Biochemist: The target is the regulatory protein, tetR family, from unclassified Lachnospiraceae, and the binder is a nanobody; each chain is numbered sequentially.
Target sequence: MEKTNLDLRVRRTLRNIREAFYELIMEEDFHQISITELTKRADINRKTFYLHYNSLDDLVDEIEHEMAEKLMAEFEKDTSGNLDVSGCIRIFYNFLDSGSEVEQKLLCDPEYTFFYDKLTNDILSSPFFTAFYEATECPRTVRAFCVAVTAIFRAWIRDNRPVPIEQLIGYADQLITNGYNAVKKGD
Starting nanobody sequence: QVQLVESGGGVVQAGGSLRLSCAASGSNIAILYAAWYRQAPGNVRRLVAAITRSRGPINYEDSVRGRFTISRDNAENTVSLQMNSLKPEDTAIYYCNVDLRRFGETKFEDSWGQGTQVTVSS

Backbone model:
């Protein structure tokens, strides 16, 4: 019974921290969010927060890693196991477009560039994508080019989705696949 | 809306082992908190073990400490309970419980499995 009550309190605390943080992200700039403000919103004390996280940045890192894992799982569910460029763009853009309002803010708002850059780096540093650009004559340039794919999506969101997502995917595919094929190593 | 699929229960002799598994349906789900509970006949449902993303395994029931190991696989959205050195008093219905969130949603859901029977014969 004592352990069950402790479990319920931990669960409530973790949920409240996340929900409070997402609420604050929608209400104010990230640099204005303090642990004092977060814990007040979550109805916990600061000591309780530190039982679970070392800092606000630690919480942000957990959220970023969760998002990266969800996205990589989408890539790994493809039955071919050998996704081409077109397939990767489609999975990536459709996943990000399905995000909630707070998730879209983390992914696209200029104040949250640090978050999106970290997510992009984690994805592009994976073995899956490392193999992709190491198959070219200029791996570092191709990796930088893949970062541009993320900028295309962010611009599309910021411009209030000026074309349907299927059209965006098509344009990105044309731009990126032709560029990649021009520098891909021969056999 | 999210469904949890529990597996690995059954009948085993004392001293044996079982591995329970709990898989959350859906590709865009994050599990923030997970736990295994058990309910013996005539008793209330009690915590066996819990696991958090940030701190790993926590809150083992005293009677299972050192025999049971809770673990998680984030890529498969599964939570497992490895049960070693099983005793007749471990006989119960075991329930998986998670707090989870979908990408695209702002609130976490509390979800329970249907339960799986573990029976340990002497």
């Amino acid at each position: 019974m004592e352990k069950t009550n402790l479990d319920l309190r931990v669960r409530r605390t973790l949920r409240n921290i996340r929900e409070a943080f997402y609420e604050l992200i929608m209400e104010e700039d990230f640099h204005q969010i303090s642990i004092t403000e977060l814990t007040k919103r979550a109805d916990i004390n600061r000591k309780t927060f530190y039982l679970h996280y070392n800092s606000l940045d630690d919480l942000v890192d957990e959220i970023e890693h969760e998002m990266a894992e969800k996205l990589m799982a989408e890539f790994e569910k493809d039955t071919s196991g050998n996704l081409d460029v077109s397939g990767c763009i489609r999975i990536f853009y459709n996943f990000l477009d399905s995000g909630s309002e707070v998730e879209q803010k983390l992914l696209c708002d200029p104040e949250y560039t640090f978050f999106y850059d970290k997510l992009t780096n984690d994805i592009l540093s994976s073995p899956f994508f490392t193999a992709f650009y190491e198959a070219t004559e200029c791996p570092r340039t191709v990796r930088a080019f893949c970062v541009a794919v993320t900028a295309i999506f962010r611009a599309w969101i910021r411009d209030n989705r000026p074309v349907p997502i299927e059209q965006l995917i098509g344009y990105a595919d044309q731009l990126i696949t032709n560029g990649y094929n021009a520098v891909k190593k021969g056999d | 809306q999210v469904q949890l699929v529990e597996s690995g229960g059954g009948v085993v002799q004392a001293g044996g082992s079982l591995r329970l598994s709990c898989a959350a349906s859906g590709s865009n789900i994050a599990i923030l908190y997970a736990a295994w509970y058990r309910q013996a006949p005539g008793n209330v449902r009690r915590l066996v073990a819990a696991i958090t993303r940030s701190r790993g395994p926590i809150n083992y029931e005293d009677s299972v400490r050192g025999r049971f190991t809770i673990s998680r696989d984030n890529a498969e959205n599964t939570v497992s309970l490895q049960m070693n050195s099983l005793k007749p008093e471990d006989t119960a219905i075991y329930y998986c419980n998670v707090d989870l969130r979908r990408f695209g949603e702002t609130k976490f859901e509390d979800s329970w499995g249907q339960g799986t029977q573990v029976t340990v014969s002497s």
Every verdict on binding here is a prediction that rests on how a modelled interface scores, so structures and outcomes alike are computed, not measured. The first round makes three replacements in the binder: R53H in CDR2, with R102H and F108V in CDR3. How does the set fare?

Structural biologist: It is predicted to be strongly damaging, so none of it is kept. In the starting design, Arg53 forms salt bridges with the target's Glu66 and Glu69, and Phe108 lies against the target's Arg15, Arg18 and Glu19. Arg102 makes only slight contact with Glu103. The model cannot place the variant confidently, so its new contacts are unknown. One inference is that histidine, mostly uncharged at neutral pH, pairs less well with those glutamates.

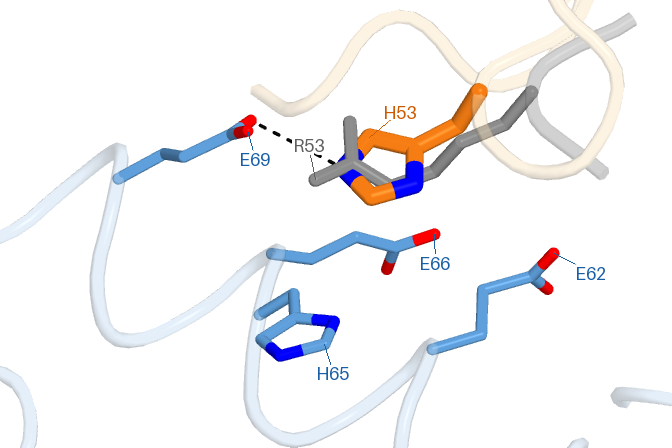
Close-up of R53H near the target's Glu62, His65, Glu66 and Glu69, with the old side chain gray, the new one orange and the target's residues blue. Dashes in these pictures mark polar contacts in a single prediction; some don't hold up in repeat predictions, and the text doesn't count them.

Biochemist: The next round also begins from the starting design. It combines S27I and Y33W, both in CDR1, with N59L in CDR2. What is the verdict?

Structural biologist: The predicted effect is strongly negative, and the starting design stands. Before the change, Ser27 hydrogen-bonds to the target's Glu74. Tyr33 hydrogen-bonds to Asp7 and also packs against Val10, Arg11 and Leu14, while Asn59 rests on Leu6. The variant has no trustworthy placement, so the contacts cannot say which replacement matters. Tryptophan is larger than tyrosine, and crowding at position 33 is a possible reason.

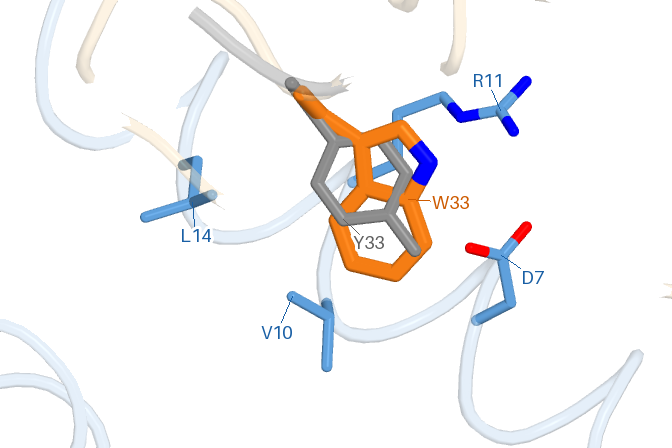
Close-up of Y33W, laid onto the earlier design's pose, with the target's Asp7, Val10, Arg11 and Leu14.

Biochemist: Now position 53 receives asparagine, R53N, alongside I58F in CDR2 and F108E in CDR3. Does this set do better or worse?

Structural biologist: It is a much poorer predicted binder, and it is dropped. Asn53 only grazes the target's Glu62 and Glu66, and both salt bridges of Arg53 are gone. Phe58 does gain packing on Val10, and Glu108 forms a salt bridge with Arg15, but position 108 no longer touches Arg18 or Glu19. The likeliest reason is that neutral asparagine cannot replace arginine's charge among the target's glutamates.

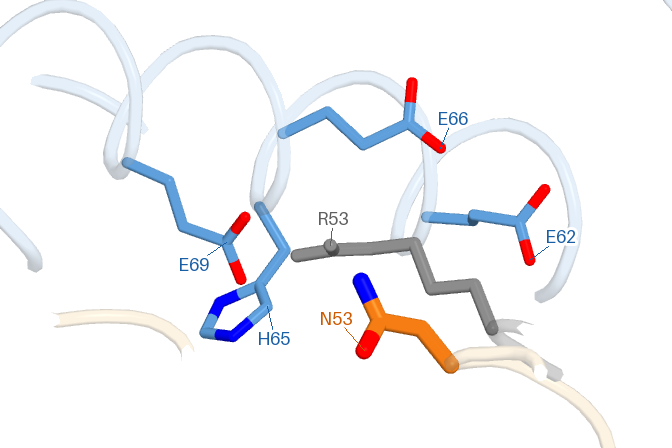
Close-up of R53N with the target's Glu62, His65, Glu66 and Glu69.

Biochemist: The following round tries tyrosine at two CDR2 positions, R53Y and R55Y, and adds A35T in CDR1. What does the model make of it?

Structural biologist: The set is predicted to be damaging, and the starting design remains the best design so far. Thr35 gains a hydrogen bond to the target's Arg11. Tyr53 is busy too: it packs along Glu62, His65, Glu66 and Glu69 and hydrogen-bonds to Glu69. Tyr55, however, has no lasting contact, whereas Arg55 packs on His52 and hydrogen-bonds to Asn54. Since tyrosine is uncharged, the lost salt bridges at position 53 may outweigh its new contacts.

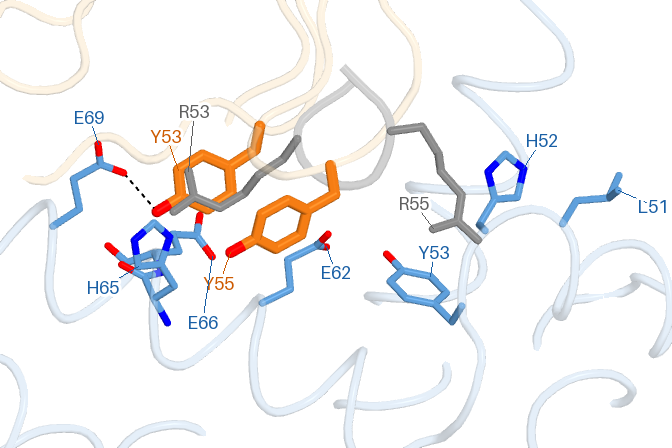
Close-up of R53Y and R55Y with the target's Leu51, His52, Tyr53, Glu62, His65, Glu66 and Glu69.

Biochemist: Next come S27N and Y33R in CDR1, with E109P in CDR3. Where does that lead?

Structural biologist: To a much poorer predicted binder, so all three are set aside. They put at stake Ser27's hydrogen bond to the target's Glu74, Tyr33's contacts with Asp7, Val10, Arg11 and Leu14, and a glancing touch of Glu109 on Arg15. No reliable placement emerges, which leaves the cause open. Repulsion between the new Arg33 and the target's Arg11 is one plausible inference.

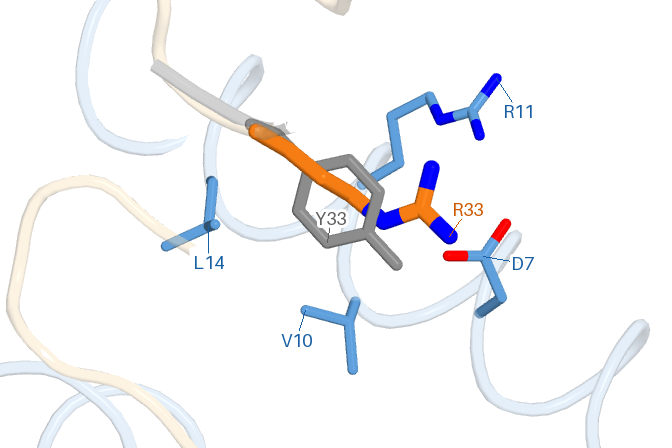
Close-up of Y33R, laid onto the earlier design's pose, with the target's Asp7, Val10, Arg11 and Leu14.

Biochemist: This round pairs two CDR2 replacements, S54P and G56S, with F103W in CDR3. Is the set tolerated?

Structural biologist: More than tolerated: it is predicted to be advantageous, and all three replacements carry forward in a new best design so far. The binder shifts on the target. Pro54 loses Ser54's hydrogen bonds to His52 and Glu62, and position 56 has no steady contact before or after. Trp103 packs on Phe95, Gly99 and Glu103, and its backbone hydrogen-bonds to Ser100. Arg53 now reaches Leu14 and the backbone of His52. Tryptophan's broad aromatic surface may suit Phe95, but the three changes cannot be separated.

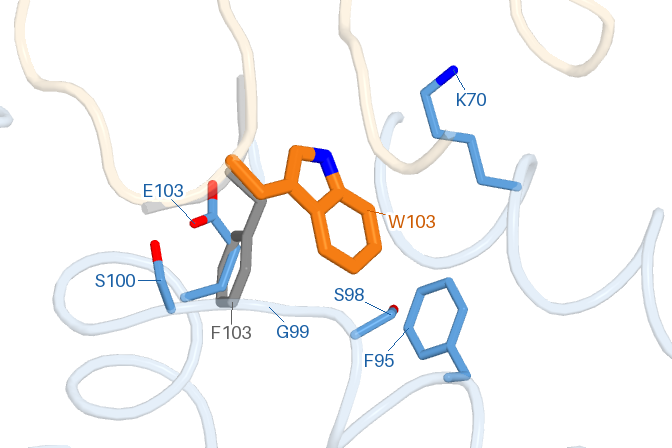
Close-up of F103W, with the old binder laid onto the new pose, and the target's Lys70, Phe95, Ser98, Gly99, Ser100 and Glu103.

Biochemist: Starting from that design, A30Y and Y33N alter CDR1 while W103K alters CDR3. What happens?

Structural biologist: The predicted effect is negative, so Trp103 and its neighbors stay. Tyr30 gains packing on the target's Lys70. Asn33 keeps contact with Arg11 but loses the hydrogen bond to Asp7. Lys103 retains only a hydrogen bond to Ser98, and the binder's Asp110 loses its salt bridge with Arg11. A fair inference is that lysine, lacking an aromatic ring, cannot replace tryptophan against Phe95.

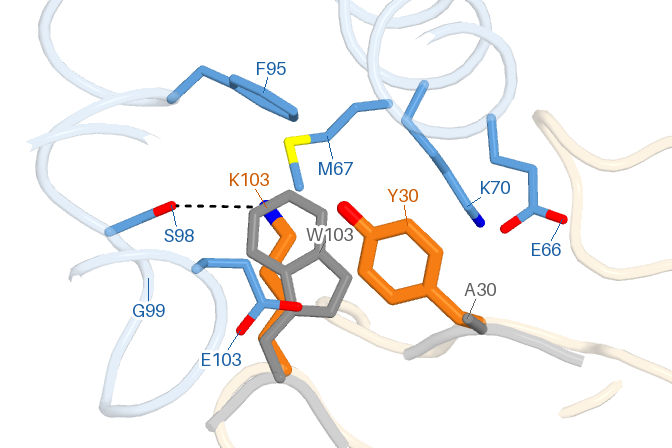
Close-up of W103K and A30Y with the target's Glu66, Met67, Lys70, Phe95, Ser98, Gly99 and Glu103.

Biochemist: Two more CDR2 positions change next, A50Q and T52P, together with R101I in CDR3. How does this compare with the best design so far?

Structural biologist: Far less favorably; the set is predicted to be strongly damaging and is not kept. Arg101 packs on the target's Tyr22 and forms a salt bridge with Glu103, but Ile101 merely brushes Tyr22 and Lys70. Pro52 loses most of Thr52's contact with Leu14, and Gln50 touches Asp7 as lightly as Ala50 does. The pose shifts and Trp103 gains Met67, without rescuing the prediction. Isoleucine has no charge to pair with Glu103, which probably contributes.

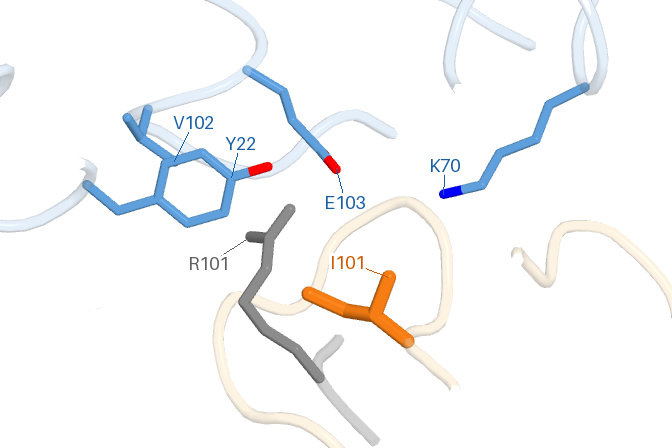
Close-up of R101I with the target's Tyr22, Lys70, Val102 and Glu103.

Biochemist: Then A30R in CDR1 joins T52A and R53L in CDR2. Is leucine a workable substitute at 53 in this company?

Structural biologist: Not by this prediction: the set is a much poorer predicted binder and goes no further. In the best design so far, Arg53 forms a salt bridge with the target's Glu62, hydrogen-bonds to the backbone of His52, and packs on Leu14 and Tyr53. Thr52 also packs on Leu14, while Ala30 hardly meets Lys70. The variant has no dependable pose to inspect. Leucine cannot pair with Glu62, so lost charge is again a reasonable inference.

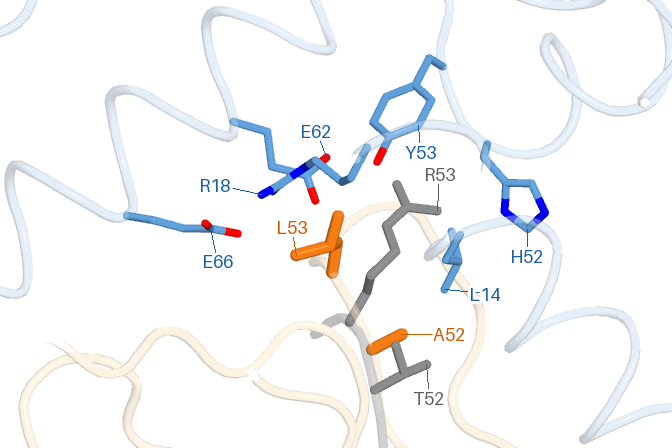
Close-up of R53L and T52A with the target's Leu14, Arg18, His52, Tyr53, Glu62 and Glu66.

Biochemist: N28L and A30T now change CDR1, and D110W changes the end of CDR3. Does swapping polar groups for larger, greasier ones pay off?

Structural biologist: As a set, yes. The predicted effect is positive, and all three replacements enter the new best design so far. Asn28 gives up hydrogen bonds to the target's Ser98, and Leu28 instead packs on Glu74 and Phe95. Thr30 hydrogen-bonds to Lys70. Trp110 packs on Leu8 and Arg11 in place of Asp110's salt bridge with Arg11. Leucine's nonpolar side chain plausibly suits Phe95, though no single change can claim the gain.

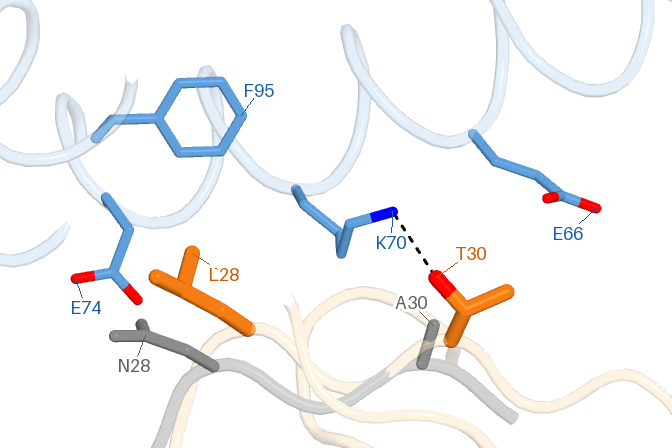
Close-up of N28L and A30T, with the old binder laid onto the new pose, and the target's Glu66, Lys70, Glu74 and Phe95.

Biochemist: The next set is T52V in CDR2 with D99E and F108E in CDR3. What is predicted?

Structural biologist: A poorer binder, so the set is rejected. Val52 trades Leu14 for the target's Asp7 and Val10. Glu99 keeps Asp99's salt bridges with Arg11 and Arg15 but loses the packing. Glu108 touches only Arg15, while Phe108 also covers Arg18 and Glu19 and makes backbone hydrogen bonds. The loss of phenylalanine's aromatic surface may explain part of the drop.

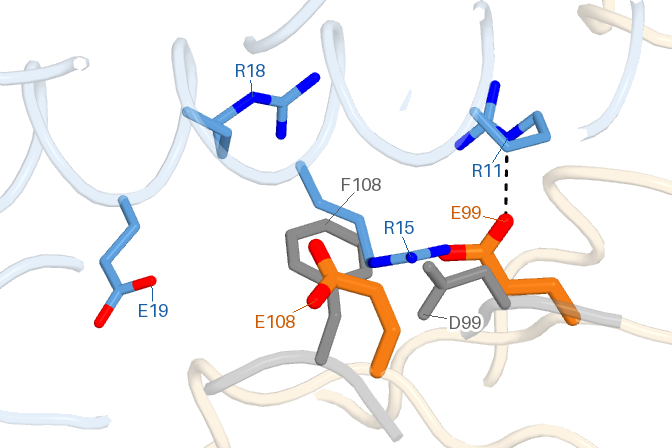
Close-up of F108E and D99E with the target's Arg11, Arg15, Arg18 and Glu19.

Biochemist: L28F and L32Y go into CDR1 next, and R101A into CDR3. Can the interface absorb them?

Structural biologist: The model says no, by a wide margin: the set is strongly damaging. Phe28 packs on the target's Glu74 and Phe95 just as Leu28 does. Tyr32 keeps Arg18 but loses Leu14 and Arg15. Ala101 has no steady contact at all, so the interactions with Tyr22 and Glu103 vanish. Alanine is short and uncharged, a likely handicap opposite Glu103. The best design so far is unchanged.

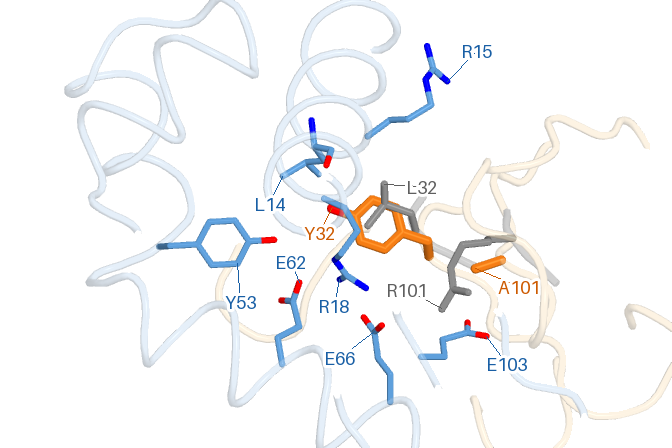
Close-up of L32Y and R101A with the target's Leu14, Arg15, Arg18, Tyr53, Glu62, Glu66 and Glu103.

Biochemist: R53Y returns, now in the improved background, with N59F in CDR2 and K107G in CDR3. Does the new context change the answer?

Structural biologist: It does not; this set too is predicted to be damaging, and Arg53 stays. Tyr53 packs on the target's Glu62 and Glu66 and hydrogen-bonds to Glu69, but the salt bridge with Glu62 is lost. Gly107 gives up Lys107's salt bridge with Glu23, and Phe59 finds no steady partner. Removing two positive charges that face acidic residues is the simplest inferred reason.

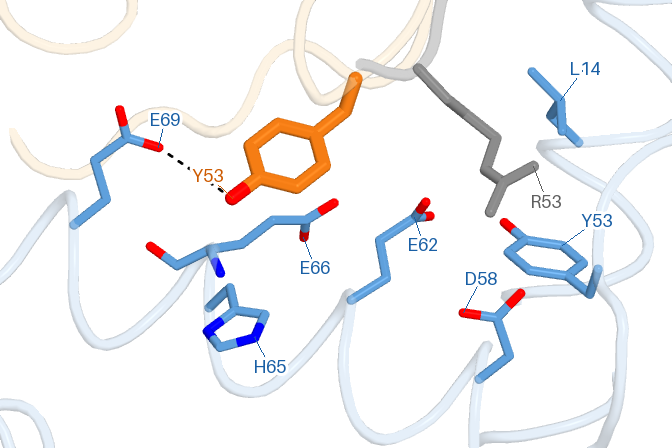
Close-up of R53Y with the target's Leu14, Tyr53, Asp58, Glu62, His65, Glu66 and Glu69.

Biochemist: What about L32I and Y33D in CDR1 with F108A in CDR3?

Structural biologist: That is a much poorer predicted binder, and nothing from it is retained. Ile32 loses the target's Leu14, Arg15 and Arg18. Asp33 still packs on Arg11 but no longer hydrogen-bonds to Asp7. Ala108 keeps Arg15 alone, without Arg18, Glu19 or the backbone hydrogen bonds. Putting a negative charge at 33, near the target's Asp7, may add repulsion, though all three positions lose contact.

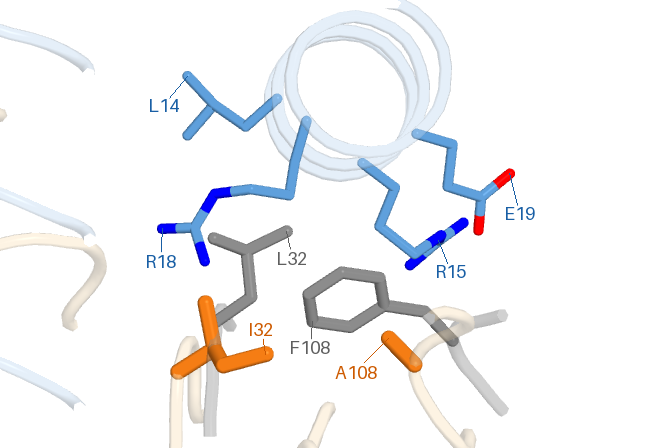
Close-up of F108A and L32I with the target's Leu14, Arg15, Arg18 and Glu19.

Biochemist: The next round puts the starting residues back at two CDR3 positions, W103F and W110D, and adds L28I in CDR1. Are the tryptophans missed?

Structural biologist: The set is predicted to be damaging, so both tryptophans and Leu28 remain. Phe103 still packs on the target's Met67, Phe95, Ser98, Gly99 and Glu103, but loses Leu107 and the hydrogen bonds to Ser98 and the backbone of Phe95. Asp110 regains its salt bridge with Arg11 and loses Leu8. Ile28 has no steady contact. Phenylalanine's side chain cannot hydrogen-bond as tryptophan's can, which may matter here.

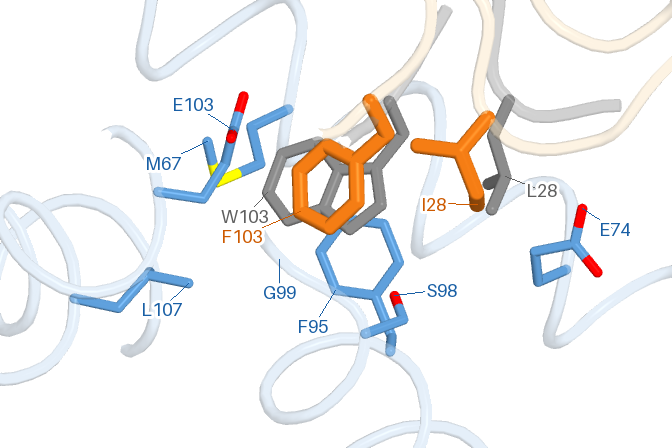
Close-up of W103F and L28I with the target's Met67, Glu74, Phe95, Ser98, Gly99, Glu103 and Leu107.

Biochemist: Now L32N and Y33G strip bulk from CDR1, while R101K swaps one positive residue for another in CDR3. What is the outcome?

Structural biologist: This set is a better predicted binder, and all three replacements join the best design so far. Asn32 leaves the target's Leu14, Arg15 and Arg18 and hydrogen-bonds to Glu66. Gly33 barely meets Arg11, and the hydrogen bond to Asp7 is gone. Lys101 still packs on Tyr22 and keeps the salt bridge with Glu103, presumably because it preserves the positive charge. Elsewhere, Asn97 regains a hydrogen bond to Arg11, and Trp110 packs on Arg15. The contacts do not show which change brings the gain.

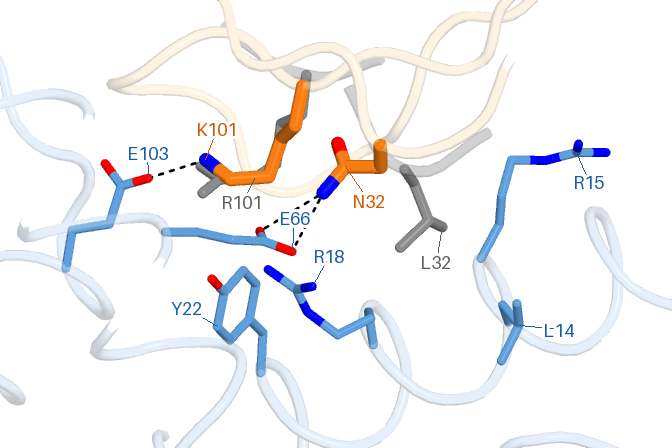
Close-up of R101K and L32N with the target's Leu14, Arg15, Arg18, Tyr22, Glu66 and Glu103.

Biochemist: A35D in CDR1, P54R in CDR2 and G104R in CDR3 come next. Do the added charges help?

Structural biologist: The predicted effect is strongly negative, and the set is discarded. Beforehand, Ala35 lightly touches the target's Asp7 and Arg11, Pro54 lightly touches Glu66, and the backbone of Gly104 hydrogen-bonds to Glu103. With no confident placement for the variant, the contacts do not settle the cause. Arginine is far bulkier than glycine, so crowding at 104 is one possibility.

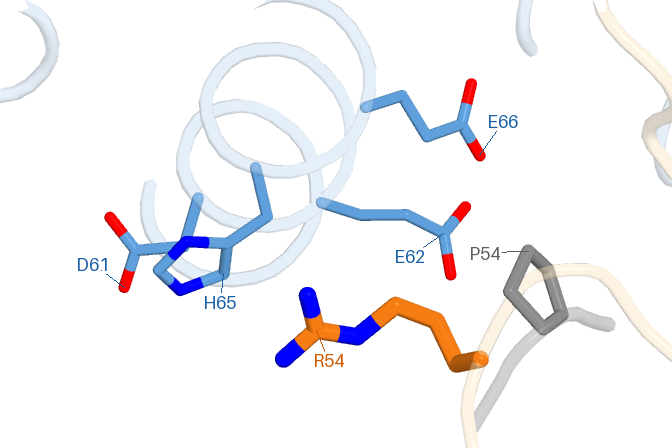
Close-up of P54R, laid onto the earlier design's pose, with the target's Asp61, Glu62, His65 and Glu66.

Biochemist: Which design is the overall best, then?

Structural biologist: The one that gained L32N, Y33G and R101K, on top of S54P, G56S, F103W, N28L, A30T and D110W. It is predicted to be far better than the start, with a confidently modelled interface. Whether it really binds is unknown.
Overall best nanobody sequence: QVQLVESGGGVVQAGGSLRLSCAASGSLITINGAAWYRQAPGNVRRLVAAITRPRSPINYEDSVRGRFTISRDNAENTVSLQMNSLKPEDTAIYYCNVDLKRWGETKFEWSWGQGTQVTVSS

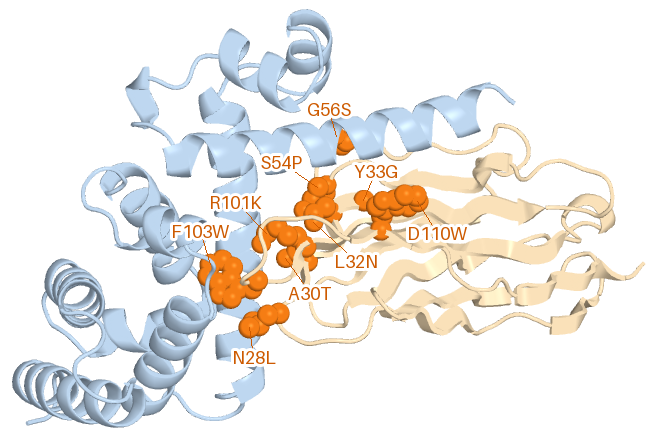
The whole final complex, with the target pale blue, the binder pale orange, and the side chains that differ from the start shown as orange spheres.

Biochemist: What does this target want from a binder?

Structural biologist: The predictions favor positive charge opposite its acidic residues. At 53, arginine pairs with Glu62, and every set that replaced it, with histidine, asparagine, tyrosine or leucine, fared worse. At 101, lysine or arginine can reach Glu103 and Tyr22, while the sets with isoleucine or alanine did far worse. Lys107 pairs with Glu19 and Glu23, and its one replacement came in a losing set. The reverse holds at 99, where aspartate pairs with the target's Arg11 and Arg15.

Aromatic and greasy side chains matter as well. Tryptophan at 103 is favored around Phe95, phenylalanine at 108 over Arg15, Arg18 and Glu19, and leucine at 28 beside Phe95 and Glu74. Trp110 also belongs to the best design, with less certainty about its own share.

Positions 32 and 33 are subtler. Asparagine and glycine arrived there together in a winning set, so bulk at 33 seems dispensable in that context, but neither is proven alone.

What to avoid, on these predictions, is a neutral side chain at 53 or 101, loss of the aromatic ring at 103 or 108, and, more tentatively, arginine at 104. Because replacements always came in threes, each lesson is a lead to test one change at a time.